# Design review: a helical minibinder against a Fur family regulator

The starting design is a helical minibinder of 71 residues that rests its first two helices against a Fur family transcriptional regulator from Eubacteriales. All structures and outcomes described here come from computational prediction, and none has been measured in an experiment.

Target sequence, possibly one domain of the protein: MIYSKQRELILKAVLENRVHPTADAVFSFLKPDHPELSLATVYRNLNQLAKNGLLIKIPVPGGADHFDGTLEPHYHMICEKCGAMVDVPREYVPPFDHEFEEKTGCRISGHAILFYGTCKHCASSAKASS

Starting binder sequence: NLSPEERREFRRALKRFKEVLDEARRNGATEDEMDEMIDLAADLNDMDIDDPEYDAAVRRFIEIYRKYRRR

Backbone model:
Amino acid sequence: MIYSKQRELILKAVLENRVHPTADAVFSFLKPDHPELSLATVYRNLNQLAKNGLLIKIPVPGGADHFDGTLEPHYHMICEKCGAMVDVPREYVPPFDHEFEEKTGCRISGHAILFYGTCKHCASSAKASS
Amino acid sequence: NLSPEERREFRRALKRFKEVLDEARRNGATEDEMDEMIDLAADLNDMDIDDPEYDAAVRRFIEIYRKYRRR
């Protein structure tokens, strides 16, 4: 991957914040100190970093992609109340791929799982308001 | 050369770039089309208006934008 000061800056913004940001969030975070930065450049660099395996792109149906610096296999949950993205450890999900291939003769090249729910902060807020 | 209408349309789309991308995705743009819009916008931001590829890049961006804009 070709080195770029802007790409390094964008990568660090994702790695230093464990909130799985969107491109818009990364742009808003960086723009004050980097007024030359365009939103399109942030989108491009995040997509390139994900394509090269330095970040994970998390597609959200009907919403913006999120980006994660944790490369170990795992899954995510999106909070339906606030949009926060929560990590779901791999071990909470049984390894279905191999069993499916054995039972059916199909070959799986990959899978994706996105959970939907309520994060602990929104769950606590609902309880507190009641 | 870009028409005045093309120039205005392109400038308006860039002012609302996040919303343009969100709308395109909602309206069925493929990941390749989304990536192309992003790459074109990023290239155009750094490109001299005298670059021989400038007009073609703008027209290609507008083409994808028009395909998926809100009705």

On binder helix 1, F17 lies against target L39, A40 and Y43, L21 also meets Y43, and K18 rests on target D24. On helix 2, I38 sits against target Y43 and R44, and A42 against target A40 and R44. Salt bridges surround this packing: binder R25 pairs with target D65, binder E31 with target K57, and binder D39 and D43 with target R44.

Every edit is made in the binder. Each variant is built from the working design, meaning the best one so far, and is compared with it.

## The faces toward target D24 and the E36–A40 segment

K18E reverses the charge of the helix 1 lysine that rests on target D24. Predicted affinity is lower, and the lysine stays. The variant has no reliable placement on the target, but repulsion between the glutamate and the aspartate is a plausible cause.

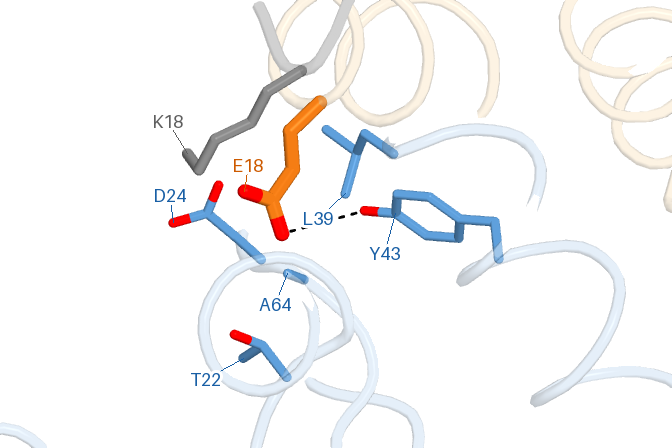
K18E near target T22, D24, L39, Y43 and A64, with the old side chain in gray, the new one in orange and target residues in blue. Dashes in these pictures mark polar contacts in a single prediction; the text follows the consensus of the predictions, so the two can differ.

A41G removes the methyl group of a helix 2 alanine that only grazes target A40. The result is a predicted loss, so the starting design stands. The binding geometry becomes uncertain. With so little contact to lose, the cost may lie in glycine's tendency to loosen a helix.

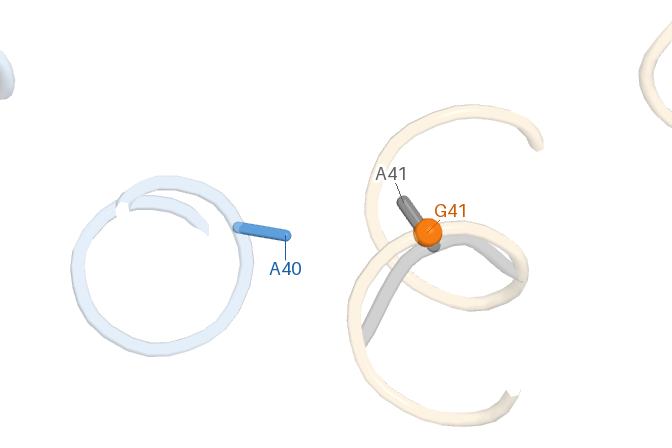
The A41G edit beside target A40.

N45H replaces a helix 2 asparagine that has only a glancing contact with target S38. This edit is predicted to be advantageous, and H45 enters the working design. The histidine lies against S38 and forms a hydrogen bond to the backbone of target E36. Its larger ring probably reaches this loop better than the amide does, offering both a packing surface and a polar group.

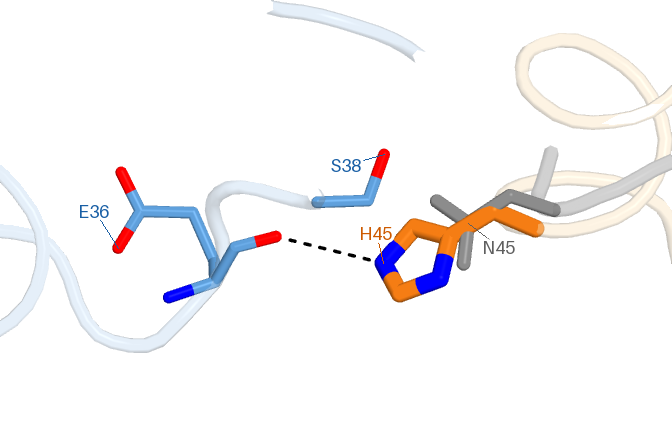
The N45H edit with target E36 and S38.

## Helix 1 along target Y43 and the G63–D65 loop

L21F puts an aromatic ring in place of the helix 1 leucine that meets target Y43. A large predicted loss follows, and the leucine is retained. No dependable pose emerges. Although aromatic rings often pack well together, the space beside this tyrosine may be too tight for a rigid phenyl group.

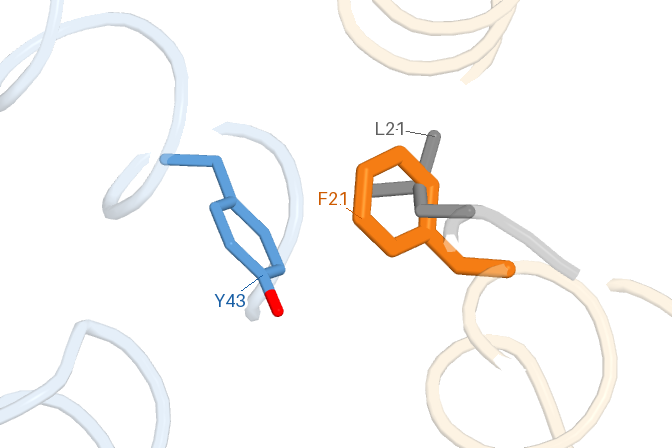
The L21F edit next to target Y43.

K18E is now made with H45 present, again replacing the lysine that lies on target D24. Predicted affinity is lower than that of the working design, which keeps K18. Here the glutamate can be placed: it touches target D24 and Y43 and forms a hydrogen bond with the tyrosine. In this setting, bringing like charges together seems to cost more than the new bond returns.

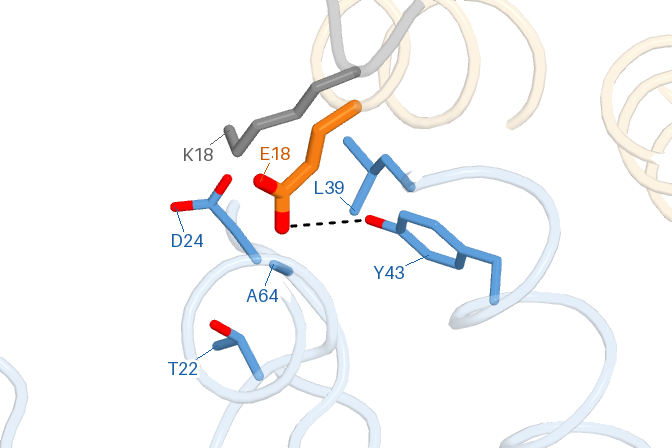
K18E in the design carrying H45, among target T22, D24, L39, Y43 and A64.

F17R substitutes arginine for the helix 1 phenylalanine that spans target L39, A40 and Y43. The edit is predicted to be highly damaging and is dropped. The binder's position is no longer well defined, probably because a flexible, charged side chain is a poor substitute for a ring on this largely nonpolar patch.

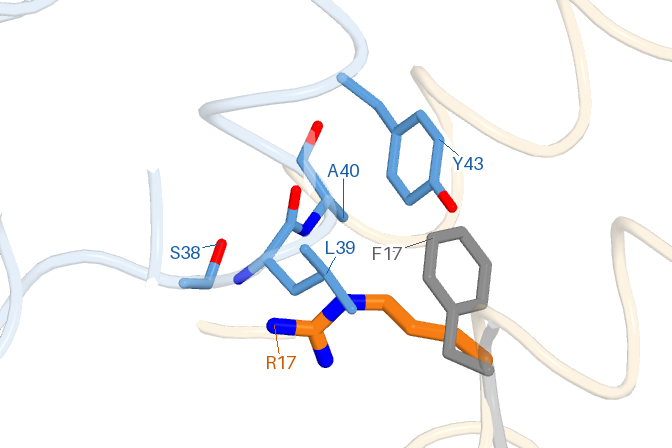
F17R laid onto the earlier design's pose, with target S38, L39, A40 and Y43.

F17Y, K18E and L21Y together alter the helix 1 residues that cover target L39, A40, Y43 and D24. Predicted affinity is much lower, and the working design is unchanged. The complex cannot be modelled with confidence. Burying hydroxyl groups or crowding binder position 21 could each contribute, as could the charge reversal, but this variant does not separate them.

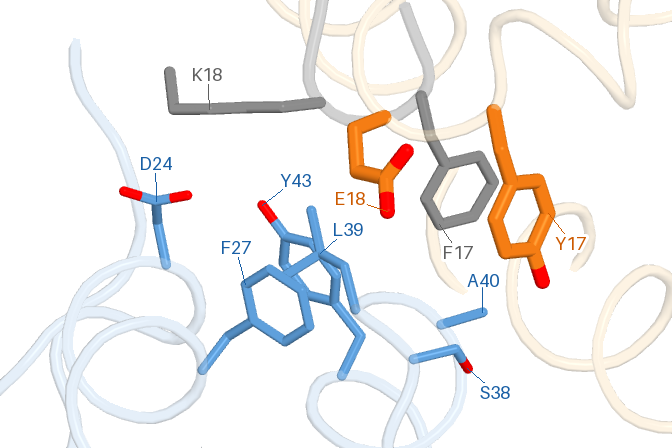
F17Y and K18E from the combined variant, with target D24, F27, S38, L39, A40 and Y43.

R25L takes away the helix 1 arginine that forms a salt bridge with target D65 while lying near the like charge of target K57. The predicted loss is large, so R25 remains. There is no trustworthy pose to inspect. Leucine cannot replace the ion pair, which likely matters more than any relief from repulsion by K57.

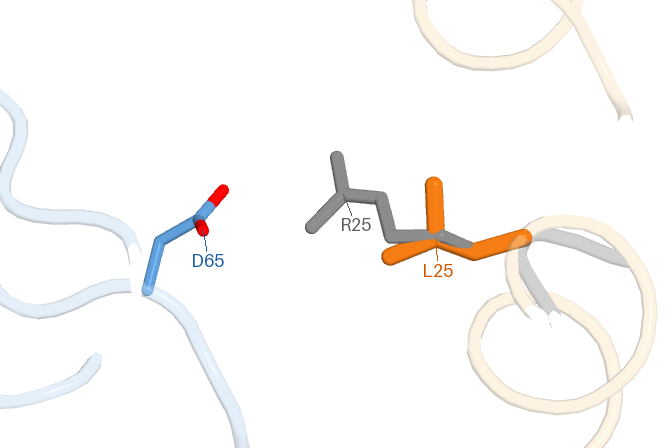
R25L overlaid on the earlier design's pose, beside target D65.

K18Y places a tyrosine where the binder's lysine touches target D24. It is predicted to be strongly damaging and is not carried forward. The new contacts are uncertain. A bulky ring may fit poorly here, and the edit also removes a positive charge from beside the aspartate.

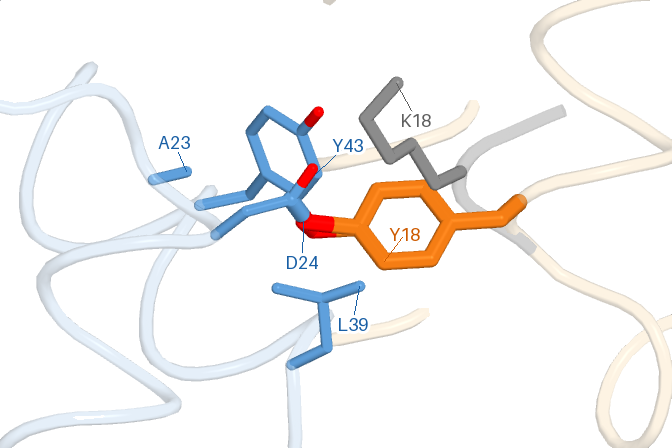
The K18Y edit with target A23, D24, L39 and Y43.

D22L changes a helix 1 aspartate that has no consistent contact with the target. It brings a large predicted gain, and L22 joins H45 in the working design. The leucine settles against target G63 and A64, while binder K18 gains a salt bridge with target D24. Glycine and alanine leave an accessible, uncharged loop surface, and covering it with a nonpolar side chain probably extends the interface. Removing an acid from the vicinity of target D65 may help too.

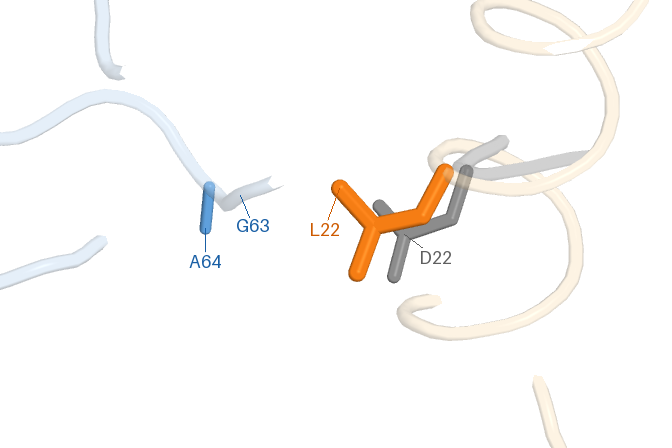
The D22L edit with target G63 and A64.

## Around target R44 and D24, and the binder's outer surface

A42L enlarges the helix 2 alanine that sits against target A40. Predicted affinity is far lower, and A42 is kept. The variant finds no convincing pose. The likely explanation is steric: the binder and target helices approach closely enough here for a methyl group to make contact, leaving little room for leucine.

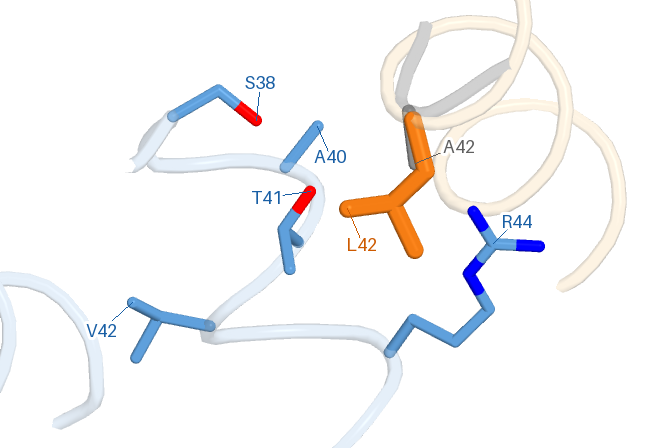
A42L laid onto the earlier design's pose, with target S38, A40, T41, V42 and R44.

D39N, R59A and R70N are made together. In the working design, D39 on helix 2 now only brushes target R44, while R59 on helix 3 and R70 in the terminal loop have no steady partner on the target. The set is predicted to be tolerated, with no clear change, and is not adopted. Binder N39 keeps the same faint contact and the other new residues remain unengaged, which suggests that these charges contribute little at this stage.

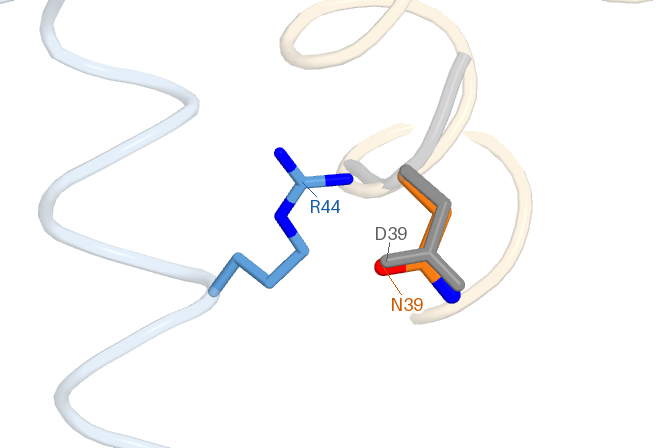
D39N from the combined variant, beside target R44.

N1S alters the binder's first residue, which makes no lasting contact with the target. Predicted affinity is essentially unchanged, and the working design keeps N1. The serine is likewise uninvolved. A salt bridge between binder D39 and target R44 reappears in this model, but with no evident benefit.

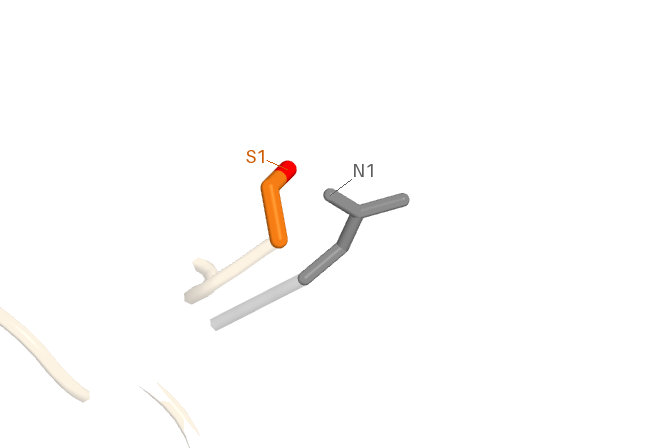
The N1S edit, with no target residue close enough to be drawn.

The next variant combines R12N, K18E and D39N. Binder R12, on helix 1, has no stable target contact; K18 lies against target D24 and forms a salt bridge with it; and D39 lightly touches target R44. The combination gives a predicted gain, and all three edits pass into the working design.

Binder E18 forms a hydrogen bond with target Y43 while remaining near the like charge of D24. Binder N12 stays off the interface, and N39 still only skims R44. These contacts do not explain the gain, since K18E alone gives a predicted loss in both earlier backgrounds, once with a hydrogen bond to the same tyrosine. The presence of L22 or the accompanying charge changes may shift the balance, but no single edit can be credited.

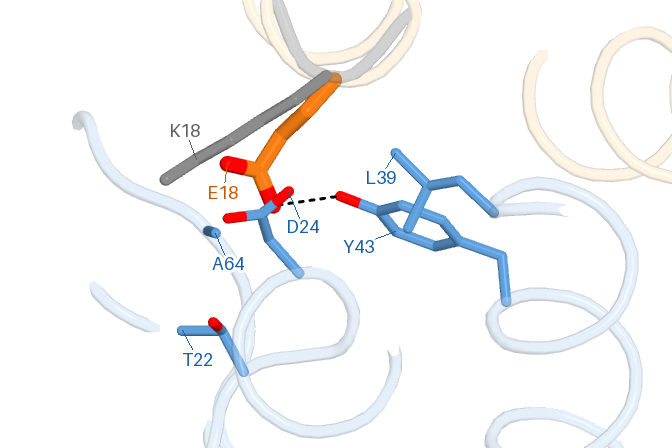
K18E, made alongside R12N and D39N, with target T22, D24, L39, Y43 and A64.

## Toward target K57 and the helix bearing A40

E31L, I38L and A42G all fall on helix 2, where E31 has a marginal contact with target K57, I38 lies across target Y43 and R44, and A42 meets target A40. Together they are predicted to be severely damaging, and none is kept. The binding mode is unresolved. Altered branching at position 38, a missing methyl at 42 and a lost charge at 31 are all possible causes.

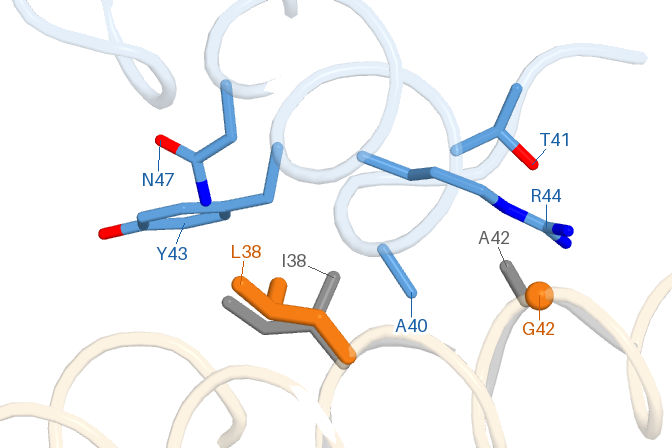
I38L and A42G overlaid on the earlier design's pose, with target A40, T41, Y43, R44 and N47.

E31Q swaps the glutamate that grazes target K57 for a neutral amide of similar size. The outcome is a large predicted loss, and E31 stays. Glutamine makes the same light contact, so the contacts do not account for the difference. The negative charge may act at longer range or support the binder's own fold.

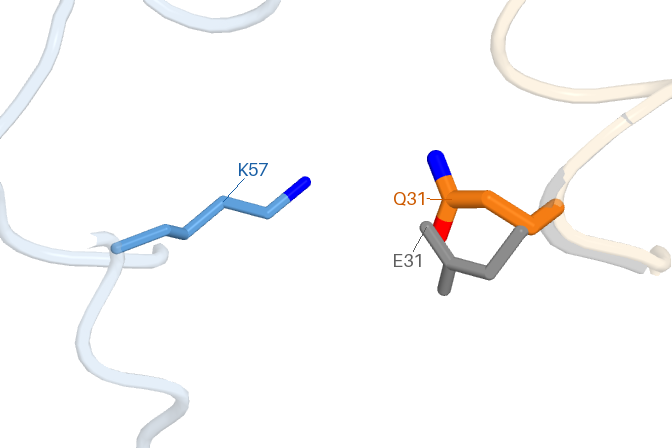
The E31Q edit near target K57.

L22T, A41I and A42Q involve both contacting helices: L22 covers target G63 and A64, while A41 brushes target A40 and A42 rests against it. Predicted affinity is much lower, and the working design stands. No reliable complex is obtained. Crowding at position 42 would agree with A42L, but reduced coverage of the loop or added bulk at 41 could also be responsible.

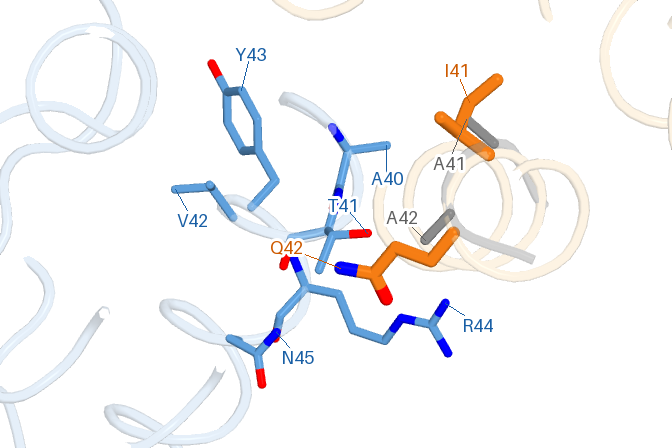
A42Q and A41I laid onto the earlier design's pose, with target A40, T41, V42, Y43, R44 and N45.

## The whole interface

The best design overall carries R12N, K18E, D22L, D39N and N45H. Its predicted affinity is much higher than that of the starting design, and its interface is modelled with confidence.

Final binder sequence: NLSPEERREFRNALKRFEEVLLEARRNGATEDEMDEMINLAADLHDMDIDDPEYDAAVRRFIEIYRKYRRR

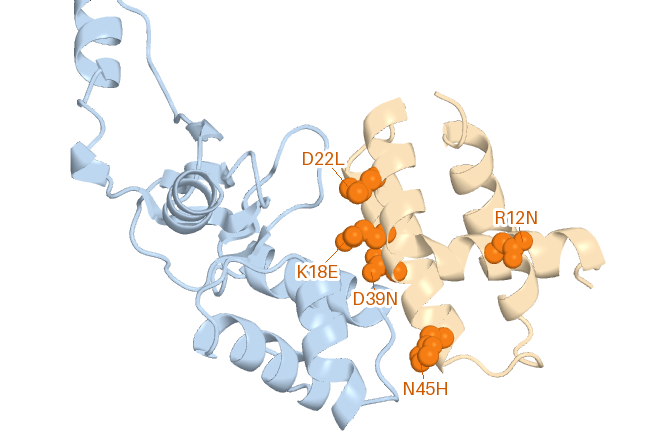
The final complex, with the target in pale blue, the binder in pale orange and the side chains that differ from the start as orange spheres.

For this target, the predictions favor a closely fitted, nonpolar center over target L39, A40 and Y43. The binder supplies it with phenylalanine at 17, leucine at 21 and a small alanine at 42. Binder I38 completes the patch against target Y43 and R44, although it is never edited alone. They also favor reaching the loops on either side, with leucine at 22 against target G63 and A64, and histidine at 45 against target S38 and the E36 backbone.

At the rim, the predictions favor keeping binder R25 opposite target D65 and an acid at 31 near target K57. The final model also pairs binder D35 with target K51 and binder D43 with target R44, though neither pair is tested by an edit. Position 18 depends on context: glutamate can form a hydrogen bond with target Y43, but it appears in a predicted gain only alongside binder N12, L22 and N39.

The edits to avoid, by these predictions, are arginine at 17, aromatic rings at 18 or 21, glycine at 41, bulk at 42, and removal of the charge at 25 or 31.